# Editing a nanobody against a VapC family toxin

The target was a type II toxin-antitoxin system VapC family toxin from Nevskiaceae.

Target sequence: MAVAVVDCSAFIACTLPDERPPPALPQALARVDFVVPALWPTEVANALWVALRKGRADDITLEVARRSLRSRTIEIEPSSIDRSLGDTLALAQRHQLTVYDASYLELALRRRIPLATLDEALAAAAAKVGVARL

Starting nanobody, numbered sequentially: QVQLVESGGGLVQAGGSLRLSCAASGSTSNIQLTGWYRQAPGKQRELVAAIFNGDYLFYADSVKGRFTLSRDNAKNTVYLQMNSLKPEDTAVYYCNVWRGTFYWGQGTQVTVSS

In silico complex, binder last:
């Protein structure tokens, strides 16, 4: 199975019933295992919780999320202070990203794997550094 | 890539029955989940019932014992049998399916008169 870095925005867009992701994205996510930064599980849980509180999600949304994750392997990269203050921070400064978004970019760049995101700033930064977009 | 057509709505007296259909066409392989939602005027859309591969995942408390889901795999169609209808069941009923993302139908009106 191929691997990709999949940020929270891309995963959530395929999971929430009121989202309309680009048609190619759900197909692309179905063909990959995920590699994600350590913050990803918390970010996903928070996005789902916010959606639940706003009435955008329900118990079926949670079941969809669980099923999506069960169908693949999720590799969670441990955090590192040296990496966070080194390459990740440098990418954030260079491309005017949050450090959180830069962590996705740093991971994709270091692992030499594609990045799936619906965040346009992150996608633009990925293109500039030669990270393929999933 | 998935098109959904709801049918079976209409006007019915309280205590009556209707059967709604959600027919899927297009790229229908790997549809694993079908949901029925409803939206009354001035209210938020609410989940009514959902089915996964022939297993029922959810019925809203307000419809338990009155509504039943079933599936015809040959026709790619999920049915919502609505019995003992009440005026508060009046709404536009929408189906959706999940196939990597959600796809929605256009809705069918159900009106339950007193």
């Amino acid at each position: 199975m191929a691997v990709a870095v999949v940020d929270c925005s891309a995963f959530i867009a395929c999971t929430l019933p009121d989202e309309r992701p680009p048609p190619a994205l759900p197909q692309a996510l179905a063909r990959v295992d995920f590699v994600v930064p350590a913050l990803w599980p918390t970010e996903v849980a928070n996005a789902l919780w916010v959606a639940l509180r706003k009435g955008r999600a329900d118990d079926i949304t949670l079941e969809v999320a669980r099923r999506s994750l069960r169908s693949r392997t999720i590799e969670i990269e441990p955090s590192s202070i040296d990496r966070s203050l080194g390459d990740t921070l440098a990418l954030a400064q260079r491309h005017q990203l949050t450090v959180y978004d830069a962590s996705y970019l740093e991971l994709a760049l270091r692992r030499r794997i594609p990045l799936a995101t619906l965040d346009e700033a992150l996608a633009a930064a990925a293109a500039k550094v030669g990270v393929a977009r999933l | 890539q998935v098109q959904l057509v709801e049918s079976g709505g209409g006007l019915v007296q309280a205590g009556g029955s209707l059967r709604l259909s959600c027919a899927a066409s297009g790229s229908t392989s790997n549809i694993q989940l079908t949901g029925w939602y409803r939206q009354a005027p001035g209210k938020q859309r609410e989940l009514v019932a959902a089915i996964f591969n022939g297993d029922y995942l959810f019925y809203a408390d307000s419809v338990k014992g009155r509504f039943t889901l079933s599936r015809d795999n040959a026709k790619n169609t999920v049915y919502l049998q609505m019995n003992s209808l009440k005026p508060e069941d009046t709404a536009v009923y929408y189906c959706n399916v999940w196939r990597g993302t959600f796809y929605w139908g256009q809705g069918t009106q159900v009106t339950v008169s007193s």

All structures and effects on binding here are a model's predictions, not measurements.

## 1. N96R and F102Y

With N96R and F102Y in place, predicted binding fell far below that of the starting design, which remained the reference. In CDR3, N96 had grazed target P17, and F102 had nestled among target T15, L16, P17 and V64. The mutant could not be placed reliably. Added charge or polarity may have suited this largely nonpolar patch poorly.

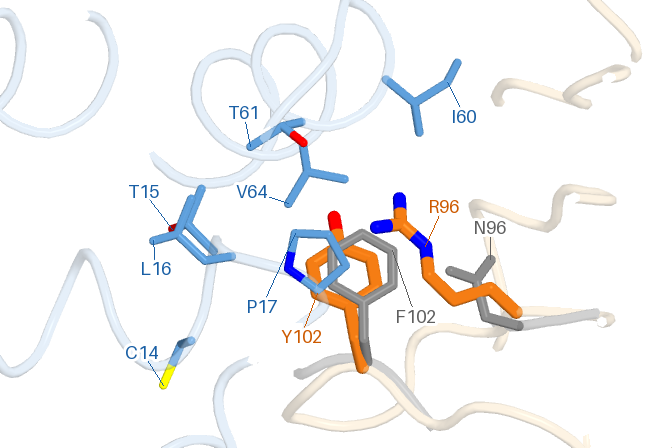
F102Y and N96R laid onto the reference pose, with old side chains gray, new ones orange and target residues, including L16, P17 and V64, blue. Each close-up shows one of several predicted models, with close polar atoms joined by dashes; the text follows the consensus of the predictions, so the two can differ.

## 2. Y56E and F102W

The Y56E and F102W mutant was modelled as a stronger binder and became the reference. In CDR2, Y56 had lacked a steady partner, whereas E56 formed a salt bridge with target R67. W102 still lay against target L16, P17 and V64 and hydrogen-bonded to the target T15 backbone, which a phenylalanine ring cannot do. Either edit could have supplied the gain.

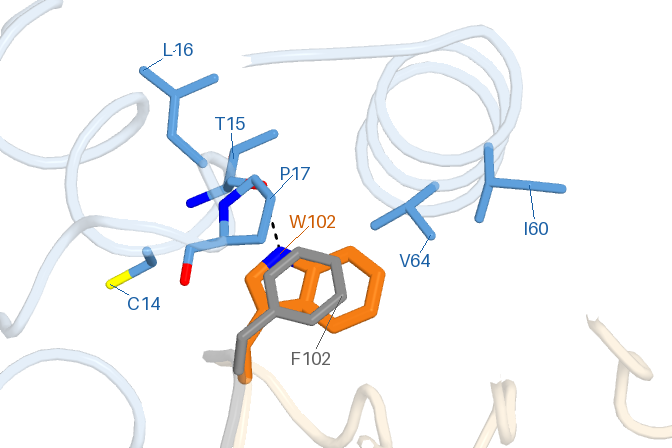
F102W beside target T15, L16, P17 and V64.

## 3. L33W and T101F

L33W and T101F, placed in the reference, seemed highly unfavorable to predicted binding. L33 in CDR1 had rested on target I60, and T101 in CDR3 on target P26. No dependable complex emerged, so crowding by the larger rings was only a guess.

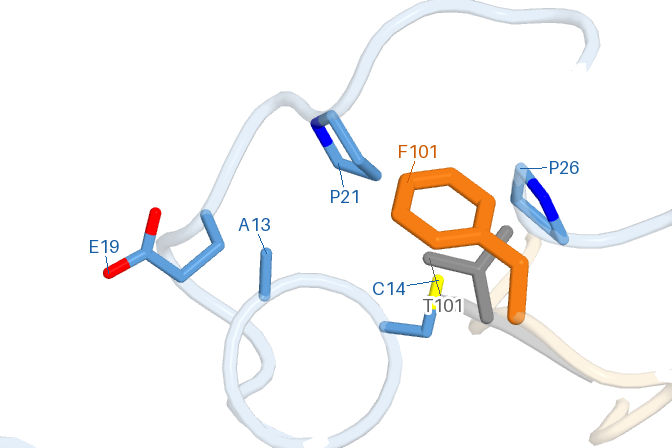
T101F near target C14, P21 and P26.

## 4. F52W and W98H

After F52W and W98H, predicted affinity roughly held, and the reference was kept. In CDR2, W52 retained the phenylalanine's contacts with target I60, E63 and R67 and added V64. In CDR3, H98 stayed against target V64, lost target S68 and hydrogen-bonded to the target C14 backbone. Both aromatic swaps may have been tolerated, or their effects cancelled.

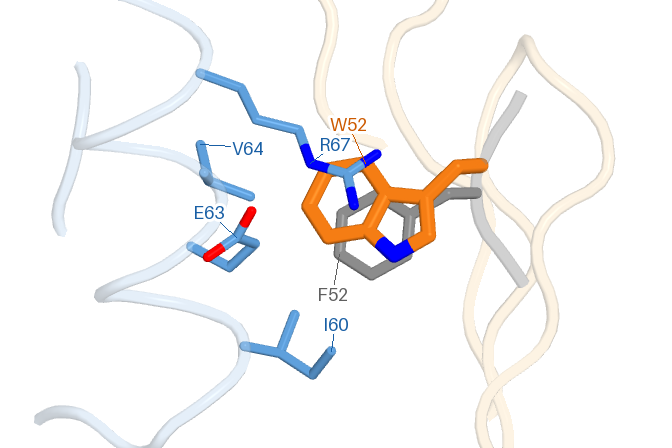
F52W with target I60, E63, V64 and R67.

## 5. E56D and W98D

The predicted verdict on E56D and W98D was much worse binding. E56 had paired with target R67, and W98 had covered target V64 and S68, but the mutant's placement was uncertain. Aspartate might have fallen short of the arginine at position 56, or replaced the broad ring poorly at 98.

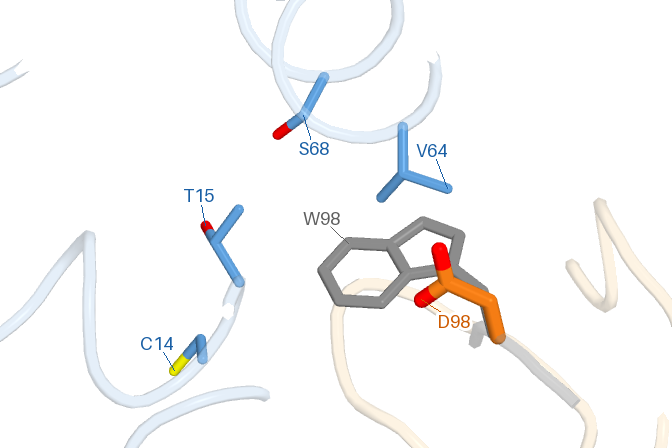
W98D laid onto the reference pose, near target C14, V64 and S68.

## 6. L33V and G100L

With L33V and G100L in place, predicted binding rose, and this mutant became the reference. V33 preserved the contact with target I60. In CDR3, G100 had only brushed target C14 and P26, whereas L100 settled against target P26, Q27 and A30. That added packing was a plausible cause, though the smaller residue at 33 could also have helped.

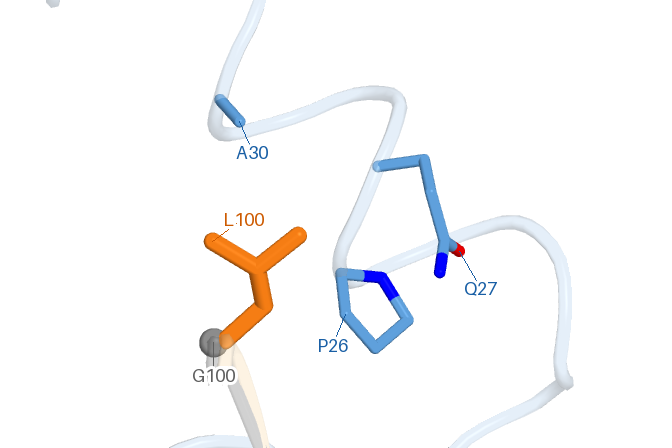
G100L beside target P26, Q27 and A30.

## 7. A50F and L100P

The A50F and L100P mutant was modelled as a far weaker binder. F50 in CDR2 touched target I60, as alanine had, while P100 kept target P26 and A30 but lost Q27. The phenyl ring added bulk without finding new partners, and proline may have constrained CDR3 unfavorably.

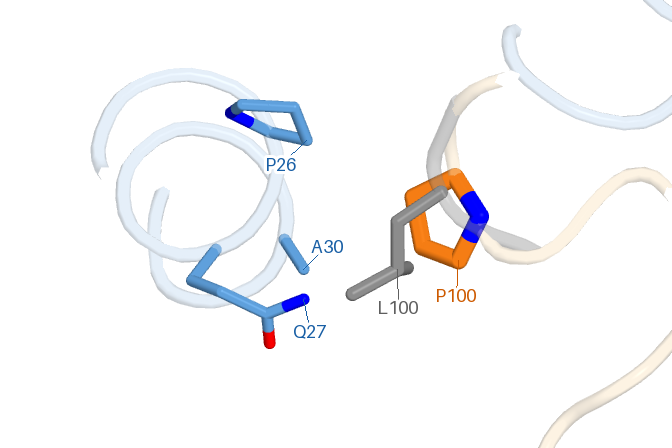
L100P with target P26, Q27 and A30.

## 8. F52D and N96S

F52D and N96S appeared unfavorable to predicted binding. D52 traded the ring's packing against target I60, E63 and R67 for a salt bridge to that arginine, while binder E56 lost its own. S96 gave up a faint contact with target P17. The new charge pair seemingly displaced an existing one at the cost of nonpolar contact.

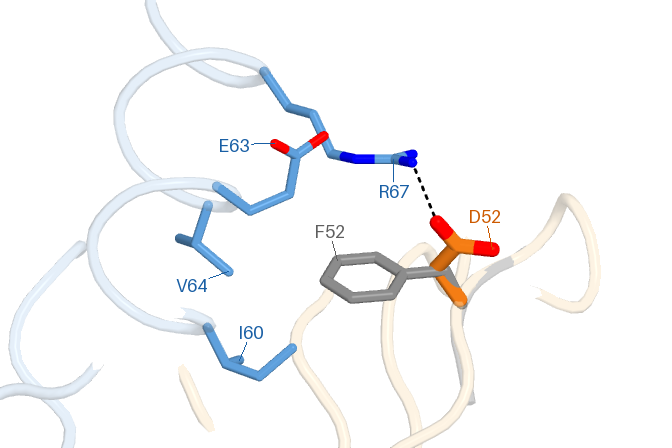
F52D near target I60, E63 and R67.

## 9. N53D and F58L

As a result of N53D and F58L, both in CDR2, predicted affinity decreased. D53 turned a glancing contact with target R67 into a salt bridge, and L58 still met target I60. These contacts did not explain the decline, though leucine may have covered the isoleucine less well than phenylalanine.

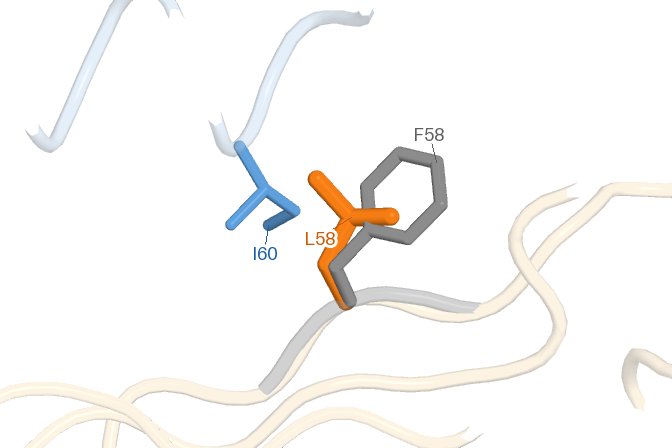
F58L beside target I60.

## 10. E56Q and L100V

For E56Q and L100V, the computed verdict was worsened binding. Neutral Q56 lost the salt bridge and only skimmed target R67. The shorter V100 kept target P26 and A30 but no longer reached Q27, and binder T101 came away from target C14. Lost charge and lost reach could both have mattered.

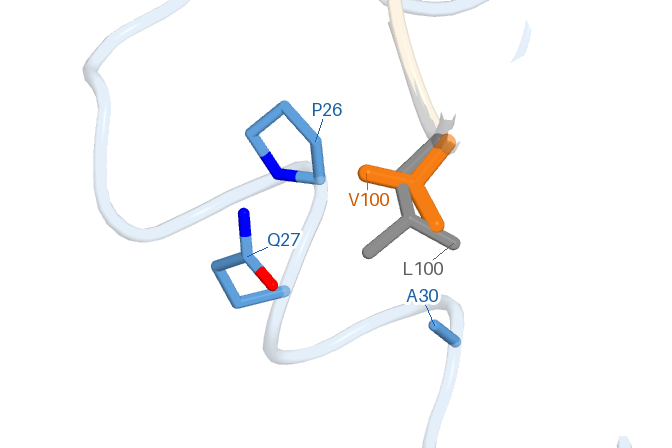
L100V with target P26, Q27 and A30.

## 11. V33M and F52Q

With V33M and F52Q in place, predicted binding fell sharply. M33 reached target V64 as well as I60, but Q52 exchanged the ring's broad packing for a hydrogen bond to target R67. Binder F58 also left target I60, suggesting that poorer cover of this hydrophobic residue outweighed the additions.

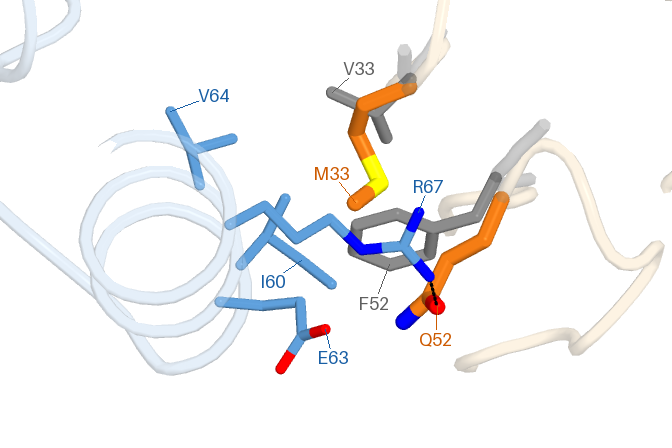
F52Q and V33M among target I60, E63, V64 and R67.

## 12. F58M and N96S

The F58M and N96S mutant was modelled as a weaker binder. M58 remained on target I60, and S96 again lost the light touch on target P17. Such small contact changes left the cause unclear, although a flexible chain may have been a poor substitute for the flat ring at 58.

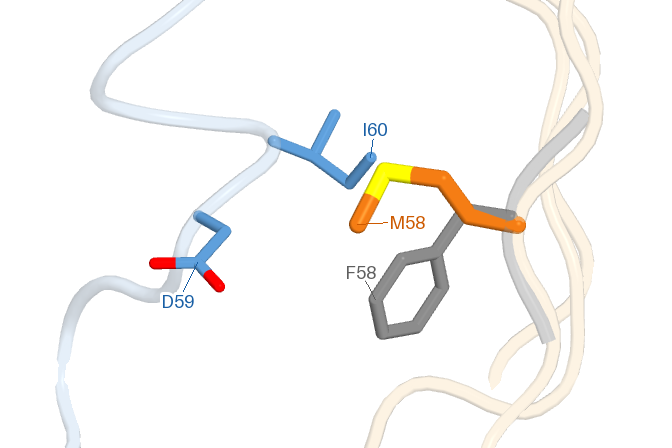
F58M near target D59 and I60.

## 13. V33I and E56D

V33I and E56D seemed strongly unfavorable to predicted binding. I33 met target I60 as valine had. D56 kept the negative charge but lost the salt bridge to target R67, presumably because it was one carbon shorter. Binder N53 gained a hydrogen bond to that arginine, apparently without compensating.

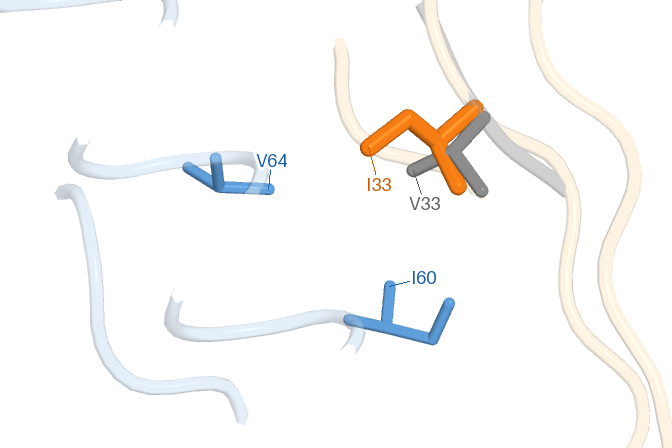
V33I beside target I60 and V64.

## 14. Q32L and G54D

As a result of Q32L and G54D, predicted affinity increased, and this mutant became the reference. Neither position had held a steady contact before. L32 in CDR1 now lay against target V64 and R67, and D54 in CDR2 formed a salt bridge with the same arginine. Together they seemingly outweighed a new like-charge approach between binder E56 and target E63.

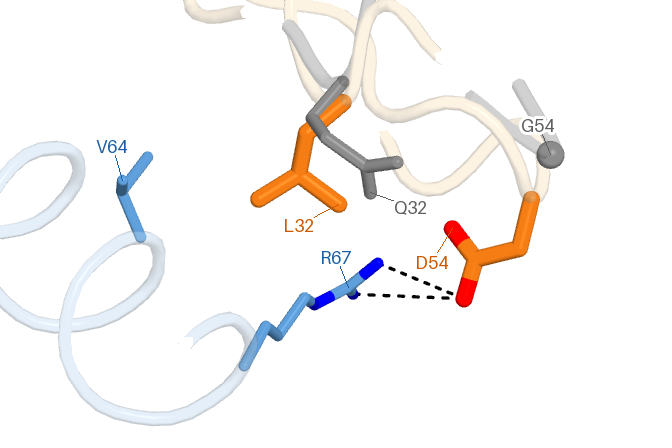
Q32L and G54D with target V64 and R67.

## 15. F52Q and W98N

The predicted verdict on F52Q and W98N was greatly worsened binding. Q52 again replaced ring packing with a hydrogen bond to target R67, and binder D54 and E56 both lost their salt bridges. N98 kept target V64 but lost S68 and the bond to the target C14 backbone. The rings may have supported neighboring contacts as well as their own.

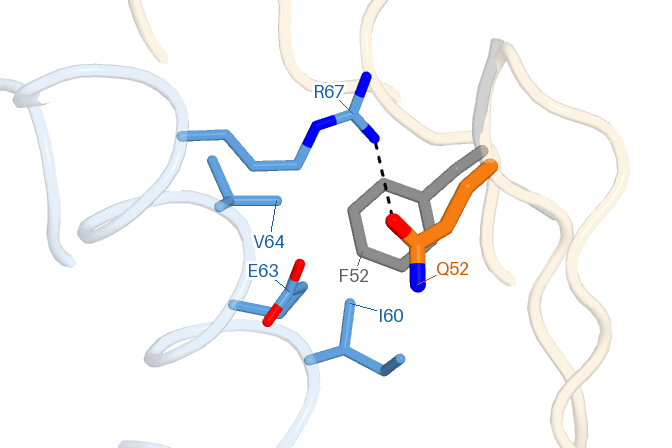
F52Q near target I60, E63, V64 and R67.

## 16. F52D and W98H

With F52D and W98H in place, predicted binding fell. D52 paired with target R67, but left target I60 and sat near the like charge of target E63, while binder E56 lost its salt bridge. H98 kept target C14 and V64 but lost S68. Since W98H had seemed tolerable alongside F52W, suspicion fell mainly on the aspartate.

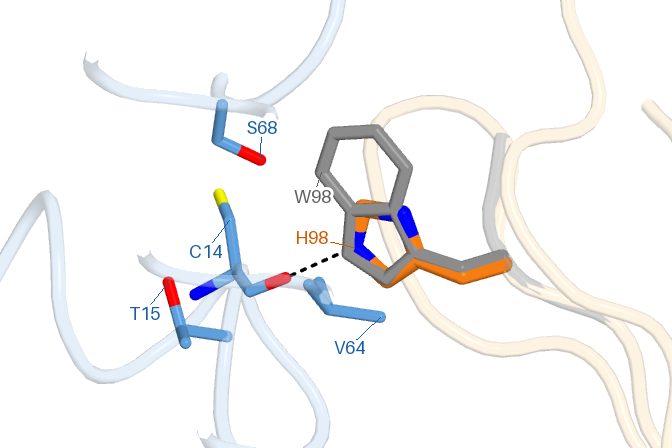
W98H beside target C14, V64 and S68.

## The final design and what the target favors

The best design was mutant 14, which carried Q32L, L33V, G54D, Y56E, G100L and F102W. It was predicted to bind far better than the start, with a confidently modelled interface.

Final sequence: QVQLVESGGGLVQAGGSLRLSCAASGSTSNILVTGWYRQAPGKQRELVAAIFNDDELFYADSVKGRFTLSRDNAKNTVYLQMNSLKPEDTAVYYCNVWRLTWYWGQGTQVTVSS

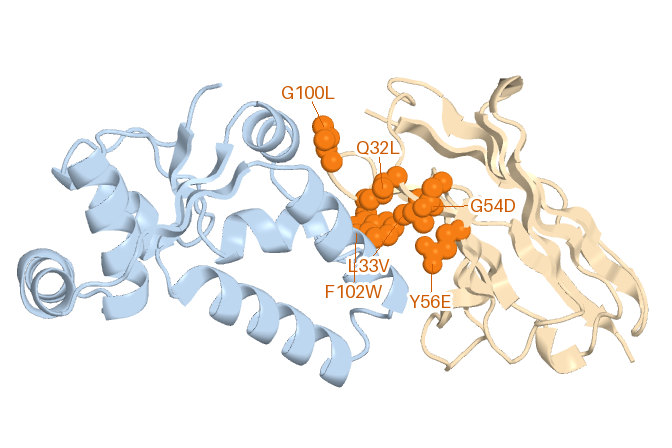
The final complex, with the target pale blue, the binder pale orange and side chains that differ from the start as orange spheres.

Because edits came in pairs, preferences at single positions remained inferences. The predictions favored nonpolar cover of the target helix bearing I60, V64 and R67, with binder leucine at 32, small side chains at 33 and 50, and aromatic rings at 52 and 58. They also favored acids placed to reach target R67, namely aspartate at 54 and the longer glutamate at 56.

In CDR3, they favored an aromatic ring capable of hydrogen bonding at 98, tryptophan at 102 against target T15 to P17, and leucine at 100 spanning target P26, Q27 and A30, with T101 alongside. The unedited framework residues Y37 and L47 met target D58, and W104 met target P17.

The predictions disfavored mutants with small polar replacements for the rings at 52 or 98, added bulk at 33 or 50, or shorter side chains at 56 or 100. They rewarded new salt bridges when existing packing was preserved, but not when an interface ring was given up in the same mutant.